An arginine in a loop of the target, uroporphyrin-III C-methyltransferase, stood out at this site, where two helices and a loop of a 79-residue minibinder met around it. All structures and binding effects were computed rather than measured, and may be mistaken.

Target sequence: MGTITARRSYDDAPHAHEKRYLVERLWPRGVRKEDLALDGWLKDVAPSPELRQWFGHDPAKWEEFRRRYIAELDAHPESWRPLLEAARTHDVVLLYSARDETHNNAVVLRDYLRKKTQRAGR

Starting binder: MKKTIDEEYEESEKLYKKANKEYDKAYNLFKKEYGKENKEVLDRMDDYFNWMYDLPPLEAVEKFLKKHGFEDFFEKLIQ

Predicted structure:
Amino acid sequence: MGTITARRSYDDAPHAHEKRYLVERLWPRGVRKEDLALDGWLKDVAPSPELRQWFGHDPAKWEEFRRRYIAELDAHPESWRPLLEAARTHDVVLLYSARDETHNNAVVLRDYLRKKTQRAGR
Amino acid sequence: MKKTIDEEYEESEKLYKKANKEYDKAYNLFKKEYGKENKEVLDRMDDYFNWMYDLPPLEAVEKFLKKHGFEDFFEKLIQ
Repeated sequence: MGTITARRSYDDAPHAHEKRYLVERLWPRGVRKEDLALDGWLKDVAPSPELRQWFGHDPAKWEEFRRRYIAELDAHPESWRPLLEAARTHDVVLLYSARDETHNNAVVLRDYLRKKTQRAGR
Repeated sequence: MKKTIDEEYEESEKLYKKANKEYDKAYNLFKKEYGKENKEVLDRMDDYFNWMYDLPPLEAVEKFLKKHGFEDFFEKLIQ
């Protein structure tokens, strides 16, 4: 059972033995492709274009964004199931672009997936 | 047919390059005129642009500036 962590793409350095997934719809501006060392770019697990455009990193909208993004994840398990499967055998890193390291989409996804591993244990 | 990471990266890079001219102009001019008293807005502007460069560039700039109360600055910017 591997860990599931969120790491900012701009502050990242690849480690051996981890699986690395970009969980953004858009590539982080100014980051070179070779610098991310991705095992996958999972655009479909990111917040929908409509939710992303509504939220716009607005702190006042954080709690509602979190609720709506969880609802999107509940509706589309095919988008995150590969991440849960990878976590069975590897440490998984969710790469994101936001400056706010606590209130961002990758943290929501991380916590969501961690709960799924706890429930699967039953 | 699904696209490779390379193909998707190239599409994003084209959007990024097209948008950066307008984003850099708006960011630098806003910073010069308002940045001292509006540091929080300036920090959010960069975050916003990073998440919105698949919109037409001036549309994204307009939405951000109007949301934060800088409609008059936007109107000057596009003159």

That arginine, target R29, was surrounded by binder Y16, N20, D46, N50 and Y53. The binder's first helix also lay against target W27, K33, W41 and K43, its second reached target R52, H57 and R99, and its third met target D58. This design served as the first lead.

## Trial 1: N50K and Y53H

Carrying N50K and Y53H, the design was probably a weaker binder than the current lead. Binder N50, in helix 2, had hydrogen-bonded to target Y10 and the R29 backbone, whereas lysine made only glancing contacts. In the following loop, histidine exchanged the tyrosine's bond to the target W27 backbone for one to target R52. Either lost backbone bond may have mattered.

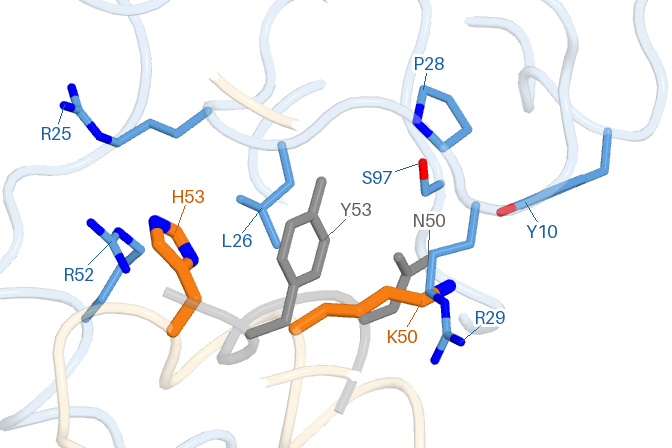
N50K and Y53H near target Y10, L26, R29 and R52, with old side chains in gray, new ones in orange and target residues in blue. Dashes in these pictures mark polar contacts in a single prediction; the text counts only contacts that most of the models share.

## Trial 2: D6F and Y48P

On introducing D6F and Y48P, predicted binding deteriorated sharply relative to the current lead. Binder D6, in helix 1, had formed a salt bridge with target K33, and binder Y48, in helix 2, had rested on target G56. The variant could not be placed reliably on the target. Phenylalanine cannot pair charges and proline tends to break helices, so either could have been responsible.

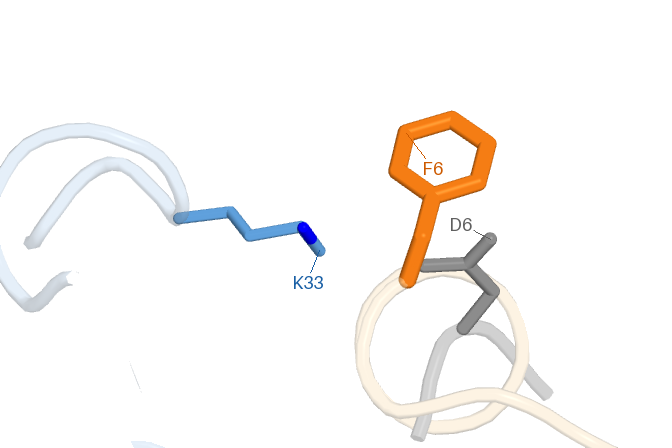
D6F beside target K33.

## Trial 3: W51T

For the W51T variant, the computed affinity improved greatly, and it became the current lead. At the end of helix 2, tryptophan had contacted target R52, F55, H57, F65 and N105 and hydrogen-bonded to target E24. Threonine kept the backbone bond to target R52 and added a hydrogen bond to target H57.

Further away, binder S12 gained a bond to the target W27 backbone and binder I5 settled on target W41, although binder D46 and N50 lost some polar contacts. A small hydroxyl-bearing side chain may have let the whole binder seat better than the bulky indole allowed.

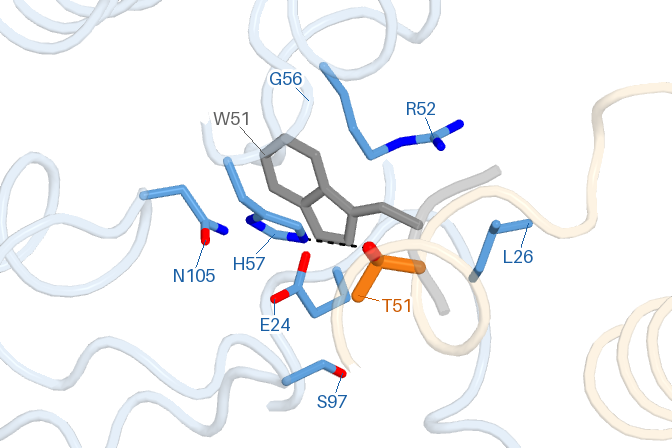
W51T among target E24, R52, H57, S97 and N105.

## Trial 4: D47S and L55Y

With D47S and L55Y, the binder was expected to bind far less tightly than the current lead. Binder D47, in helix 2, had lain against target H57, A98 and R99 and bonded to the R99 backbone, while binder loop residue L55 touched target Q53. No dependable complex emerged. Serine may have been too short, or tyrosine too bulky.

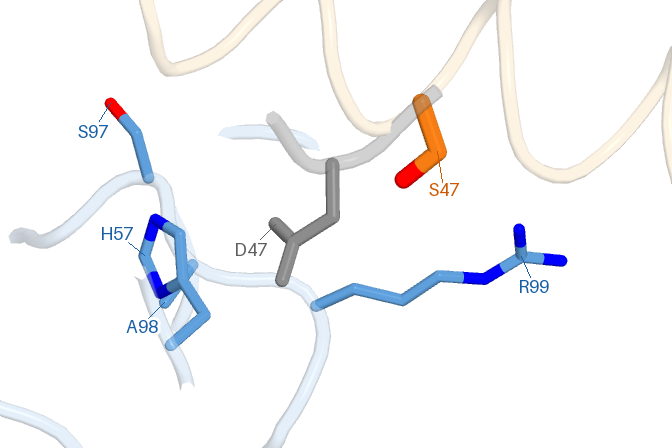
D47S near target H57, A98 and R99.

## Trial 5: I5H and Y48Q

Once I5H and Y48Q were engineered into the current lead, the target was predicted to find it a much looser partner. Binder I5 had packed against target W41, and binder Y48 against target G56. Both replacements put more polar groups at packing positions, a plausible cost, but the binding geometry was too uncertain to assign new contacts.

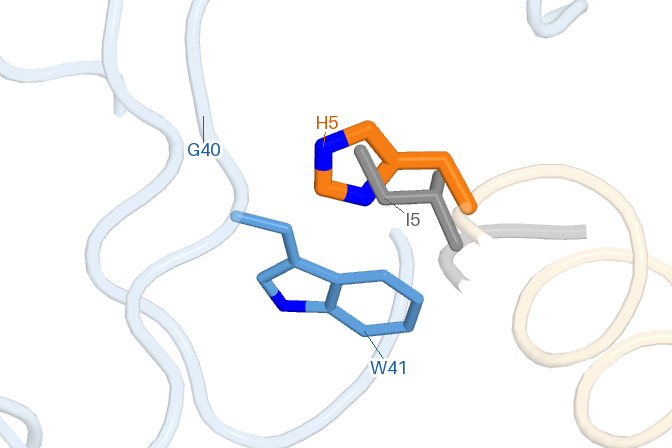
I5H beside target G40 and W41.

## Trial 6: D54E and K67Q

Carrying D54E and K67Q, the design was probably a much weaker binder than the current lead. In the binder loop, glutamate preserved the aspartate's contacts with target L26, R52 and Q53, including the R52 salt bridge. In helix 3, glutamine gave up the lysine's salt bridge with target D58, and binder Y23 also left target R29. The lost charge pair seemed the likelier cause, though it was not tested alone.

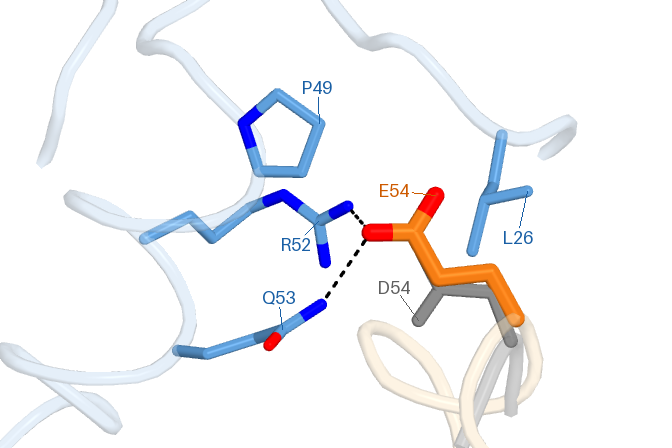
D54E near target L26, R52 and Q53.

## Trial 7: D46Y

On introducing D46Y, modelled binding deteriorated relative to the current lead. The helix 2 aspartate had formed a salt bridge with target R99, whereas tyrosine merely leaned on that arginine. Binder D43 also stopped packing against target R99, and binder D54 lost its hydrogen bond to target Q53. The ring apparently did not repay these combined losses.

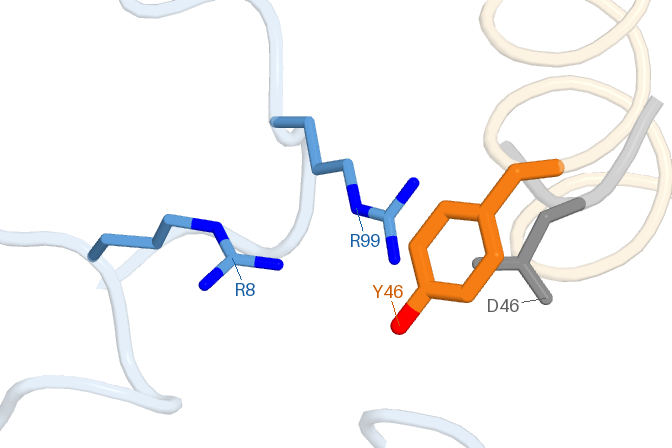
D46Y near target R8 and R99.

## Trial 8: Y16H

For the Y16H variant, the predicted affinity declined steeply from that of the current lead. This helix 1 position lay against target R29 with either ring, and the only contact lost was the bond from binder D54 to target Q53. The contacts did not explain so large an effect.

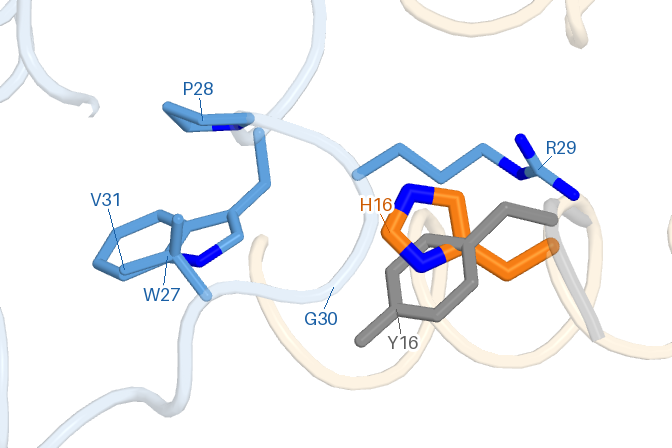
Y16H beside the target loop from W27 to V31.

## Trial 9: D43E

With D43E, the binder was expected to bind about as tightly as the current lead, which was retained. The longer acid in helix 2 still touched target R99 but no longer formed a salt bridge with it. That pairing may have contributed little, at least while a negative charge remained nearby.

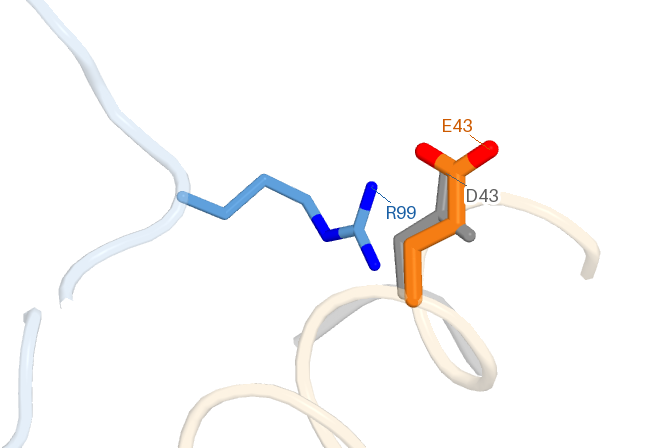
D43E beside target R99.

## Trial 10: L55E

Once L55E was engineered into the current lead, the target was predicted to find it a looser partner. Both leucine and glutamate rested against target Q53, so the contacts offered no explanation. A charged group may have suited this part of the binder loop less well than a hydrophobic one.

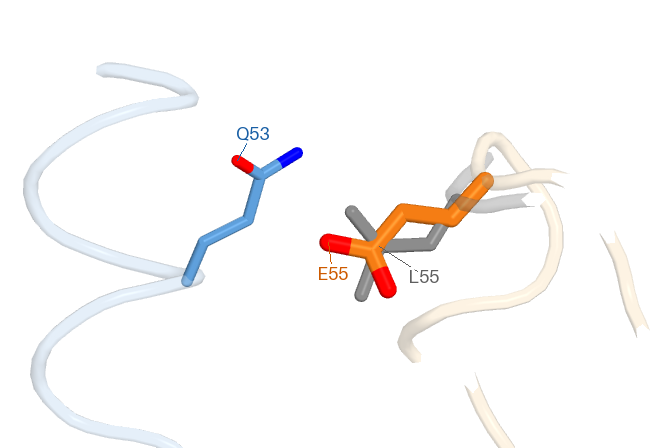
L55E beside target Q53.

## Trial 11: E8Q and K67L

Carrying E8Q and K67L, the design was probably a weaker binder than the current lead. In helix 1, glutamine stayed against target W41 and K43 but lost the salt bridge to K43. Leucine in helix 3 likewise lost the bridge to target D58, and binder Y23 again left target R29. Both replacements removed a complementary charge, and their shares could not be separated.

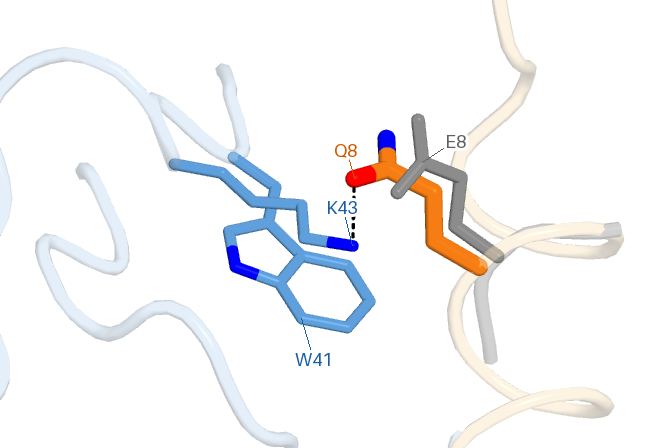
E8Q beside target W41 and K43.

## Trial 12: L55N

On introducing L55N, computed binding deteriorated markedly relative to the current lead. Asparagine only grazed target Q53, where leucine had packed. Helix 1 also changed partners: binder I5 moved from target W41 to L38, and binder S12 lost its packing and backbone bond with target W27. Together with L55E, this suggested that leucine helped hold the binder in position.

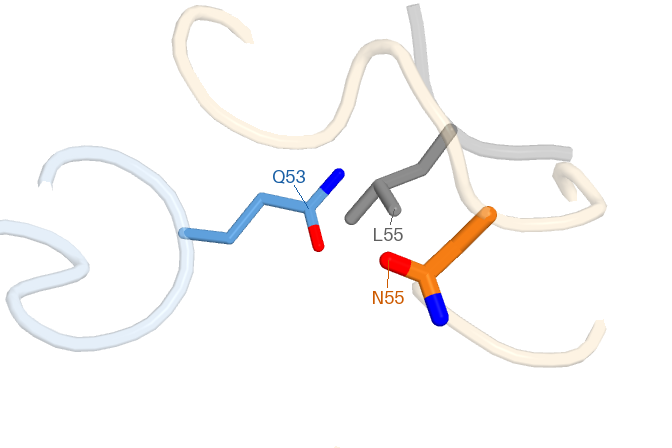
L55N beside target Q53.

## Trial 13: Y16W and D47N

For the variant with Y16W and D47N, the predicted affinity fell far below that of the current lead. Tryptophan kept the contact with target R29, reached target L26 and bonded to the target W27 backbone, while binder Y53 lost its own bond there. Asparagine retained the bond to the target R99 backbone but left target H57 and A98. Crowding by the indole or loss of charge near R99 could each have contributed.

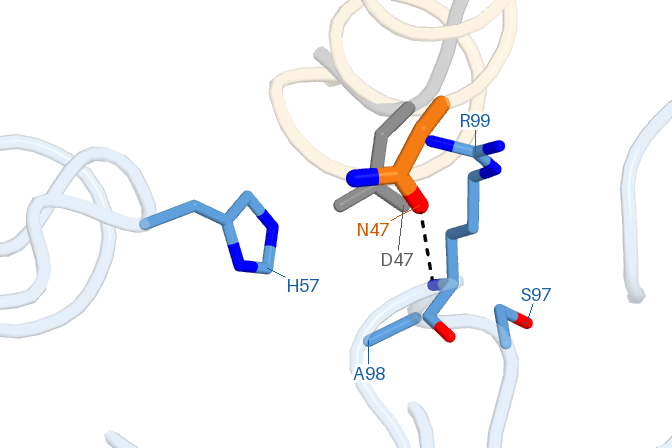
D47N near target H57, A98 and R99.

## Trial 14: F49Y

With F49Y, the binder was expected to bind much less tightly than the current lead. Either ring at this helix 2 position only brushed target R29. Yet binder I5 lost target W41 and binder S12 lost target W27, as with L55N, even though binder D46 regained a salt bridge with target R29. The added hydroxyl may have disturbed the binder's internal packing.

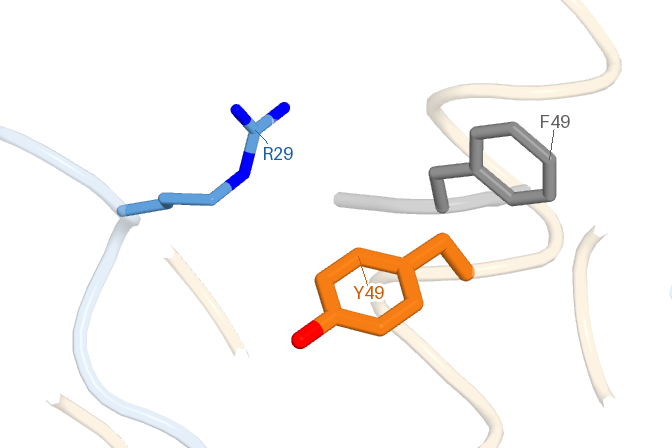
F49Y near target R29.

## Trial 15: Y16Q and D46R

Once Y16Q and D46R were engineered into the current lead, the target was predicted to find it a tighter partner, and both were carried forward. Glutamine stayed against target R29 and added a hydrogen bond to the target G30 backbone, a task suited to a flexible amide.

Arginine lost the aspartate's salt bridge with target R99 and found no lasting partner, but binder E40 paired with R99 instead. The new bonds may have outweighed the approach of binder R44 to the like-charged target R99. Neither replacement could be credited alone.

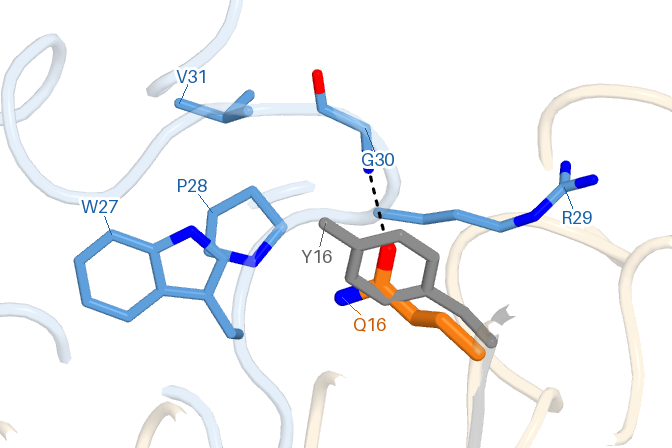
Y16Q beside target W27, P28, R29, G30 and V31.

## Trial 16: N50H

Carrying N50H, the design was probably a far weaker binder than the current lead. Asparagine had hydrogen-bonded to target R29; histidine still touched R29 but bonded to target Y10 instead. Packing of binder D6 on target K33 and of binder M52 on target G56 also disappeared. As with N50K, a larger side chain seemed a poor substitute for the compact amide.

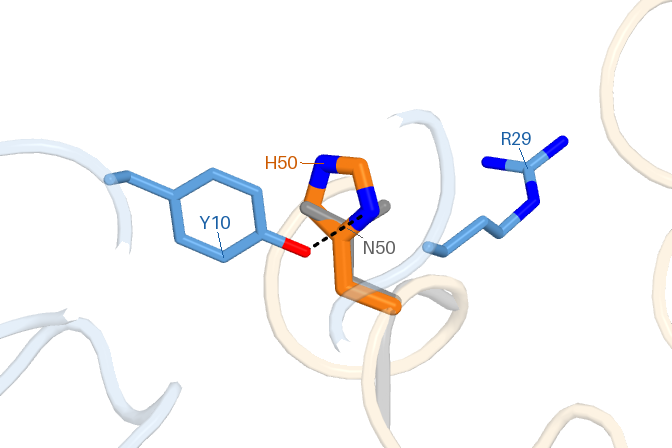
N50H near target Y10 and R29.

## Trial 17: T51W

On introducing T51W, predicted binding deteriorated relative to the current lead. The restored tryptophan recovered its bond to target E24 and its packing on target F55, but gave up threonine's hydrogen bond to target H57. The preference for threonine thus held in a second background, despite the broader reach of the indole.

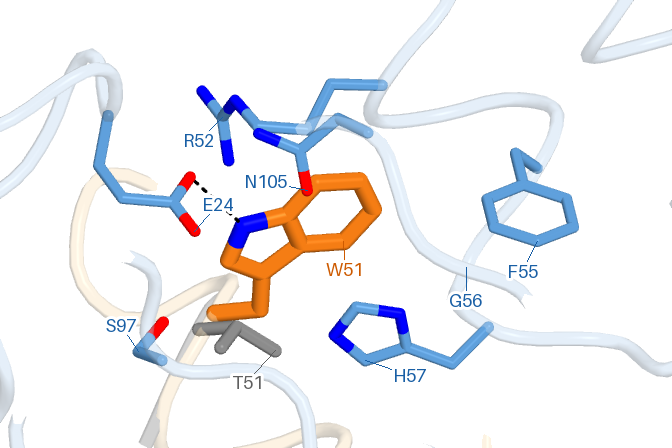
T51W among target E24, R52, F55 and H57.

## The final design and the target's preferences

The best design came from trial 15. It carried Y16Q, D46R and W51T, had a confidently modelled interface, and was predicted to bind far better than the start.

Final binder: MKKTIDEEYEESEKLQKKANKEYDKAYNLFKKEYGKENKEVLDRMRDYFNTMYDLPPLEAVEKFLKKHGFEDFFEKLIQ

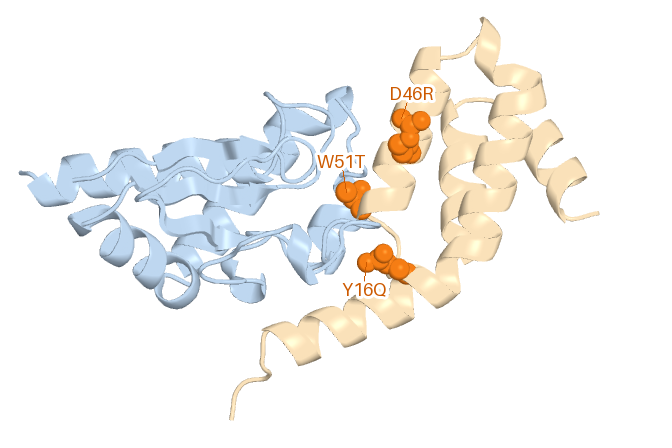
The final complex, with the target in pale blue, the binder in pale orange and the side chains from Y16Q, D46R and W51T as orange spheres.

The predictions favored a binder that hydrogen-bonded to the target's loops. The clearest preference was for small, polar threonine at binder position 51, beside target H57. Around target R29, they favored binder N50 and, in combination with R46, Q16, while binder S12 and Y53 held the target W27 backbone.

Complementary charges surrounded these bonds: binder D6, E8 and D54 faced target K33, K43 and R52, binder E40, D43 and D47 gathered at target R99, and binder K67 met target D58. Support for these came mostly from paired replacements, and position 43 accepted either acid. Binder I5 and Y48 supplied packing against target W41 and G56.

The predictions argued against tryptophan at binder position 51, histidine at 16 or 50, tyrosine at 46, and more polar substitutes for binder F49 or L55. Those last two made little contact with the target but appeared to keep helix 1 seated against target W27 and W41.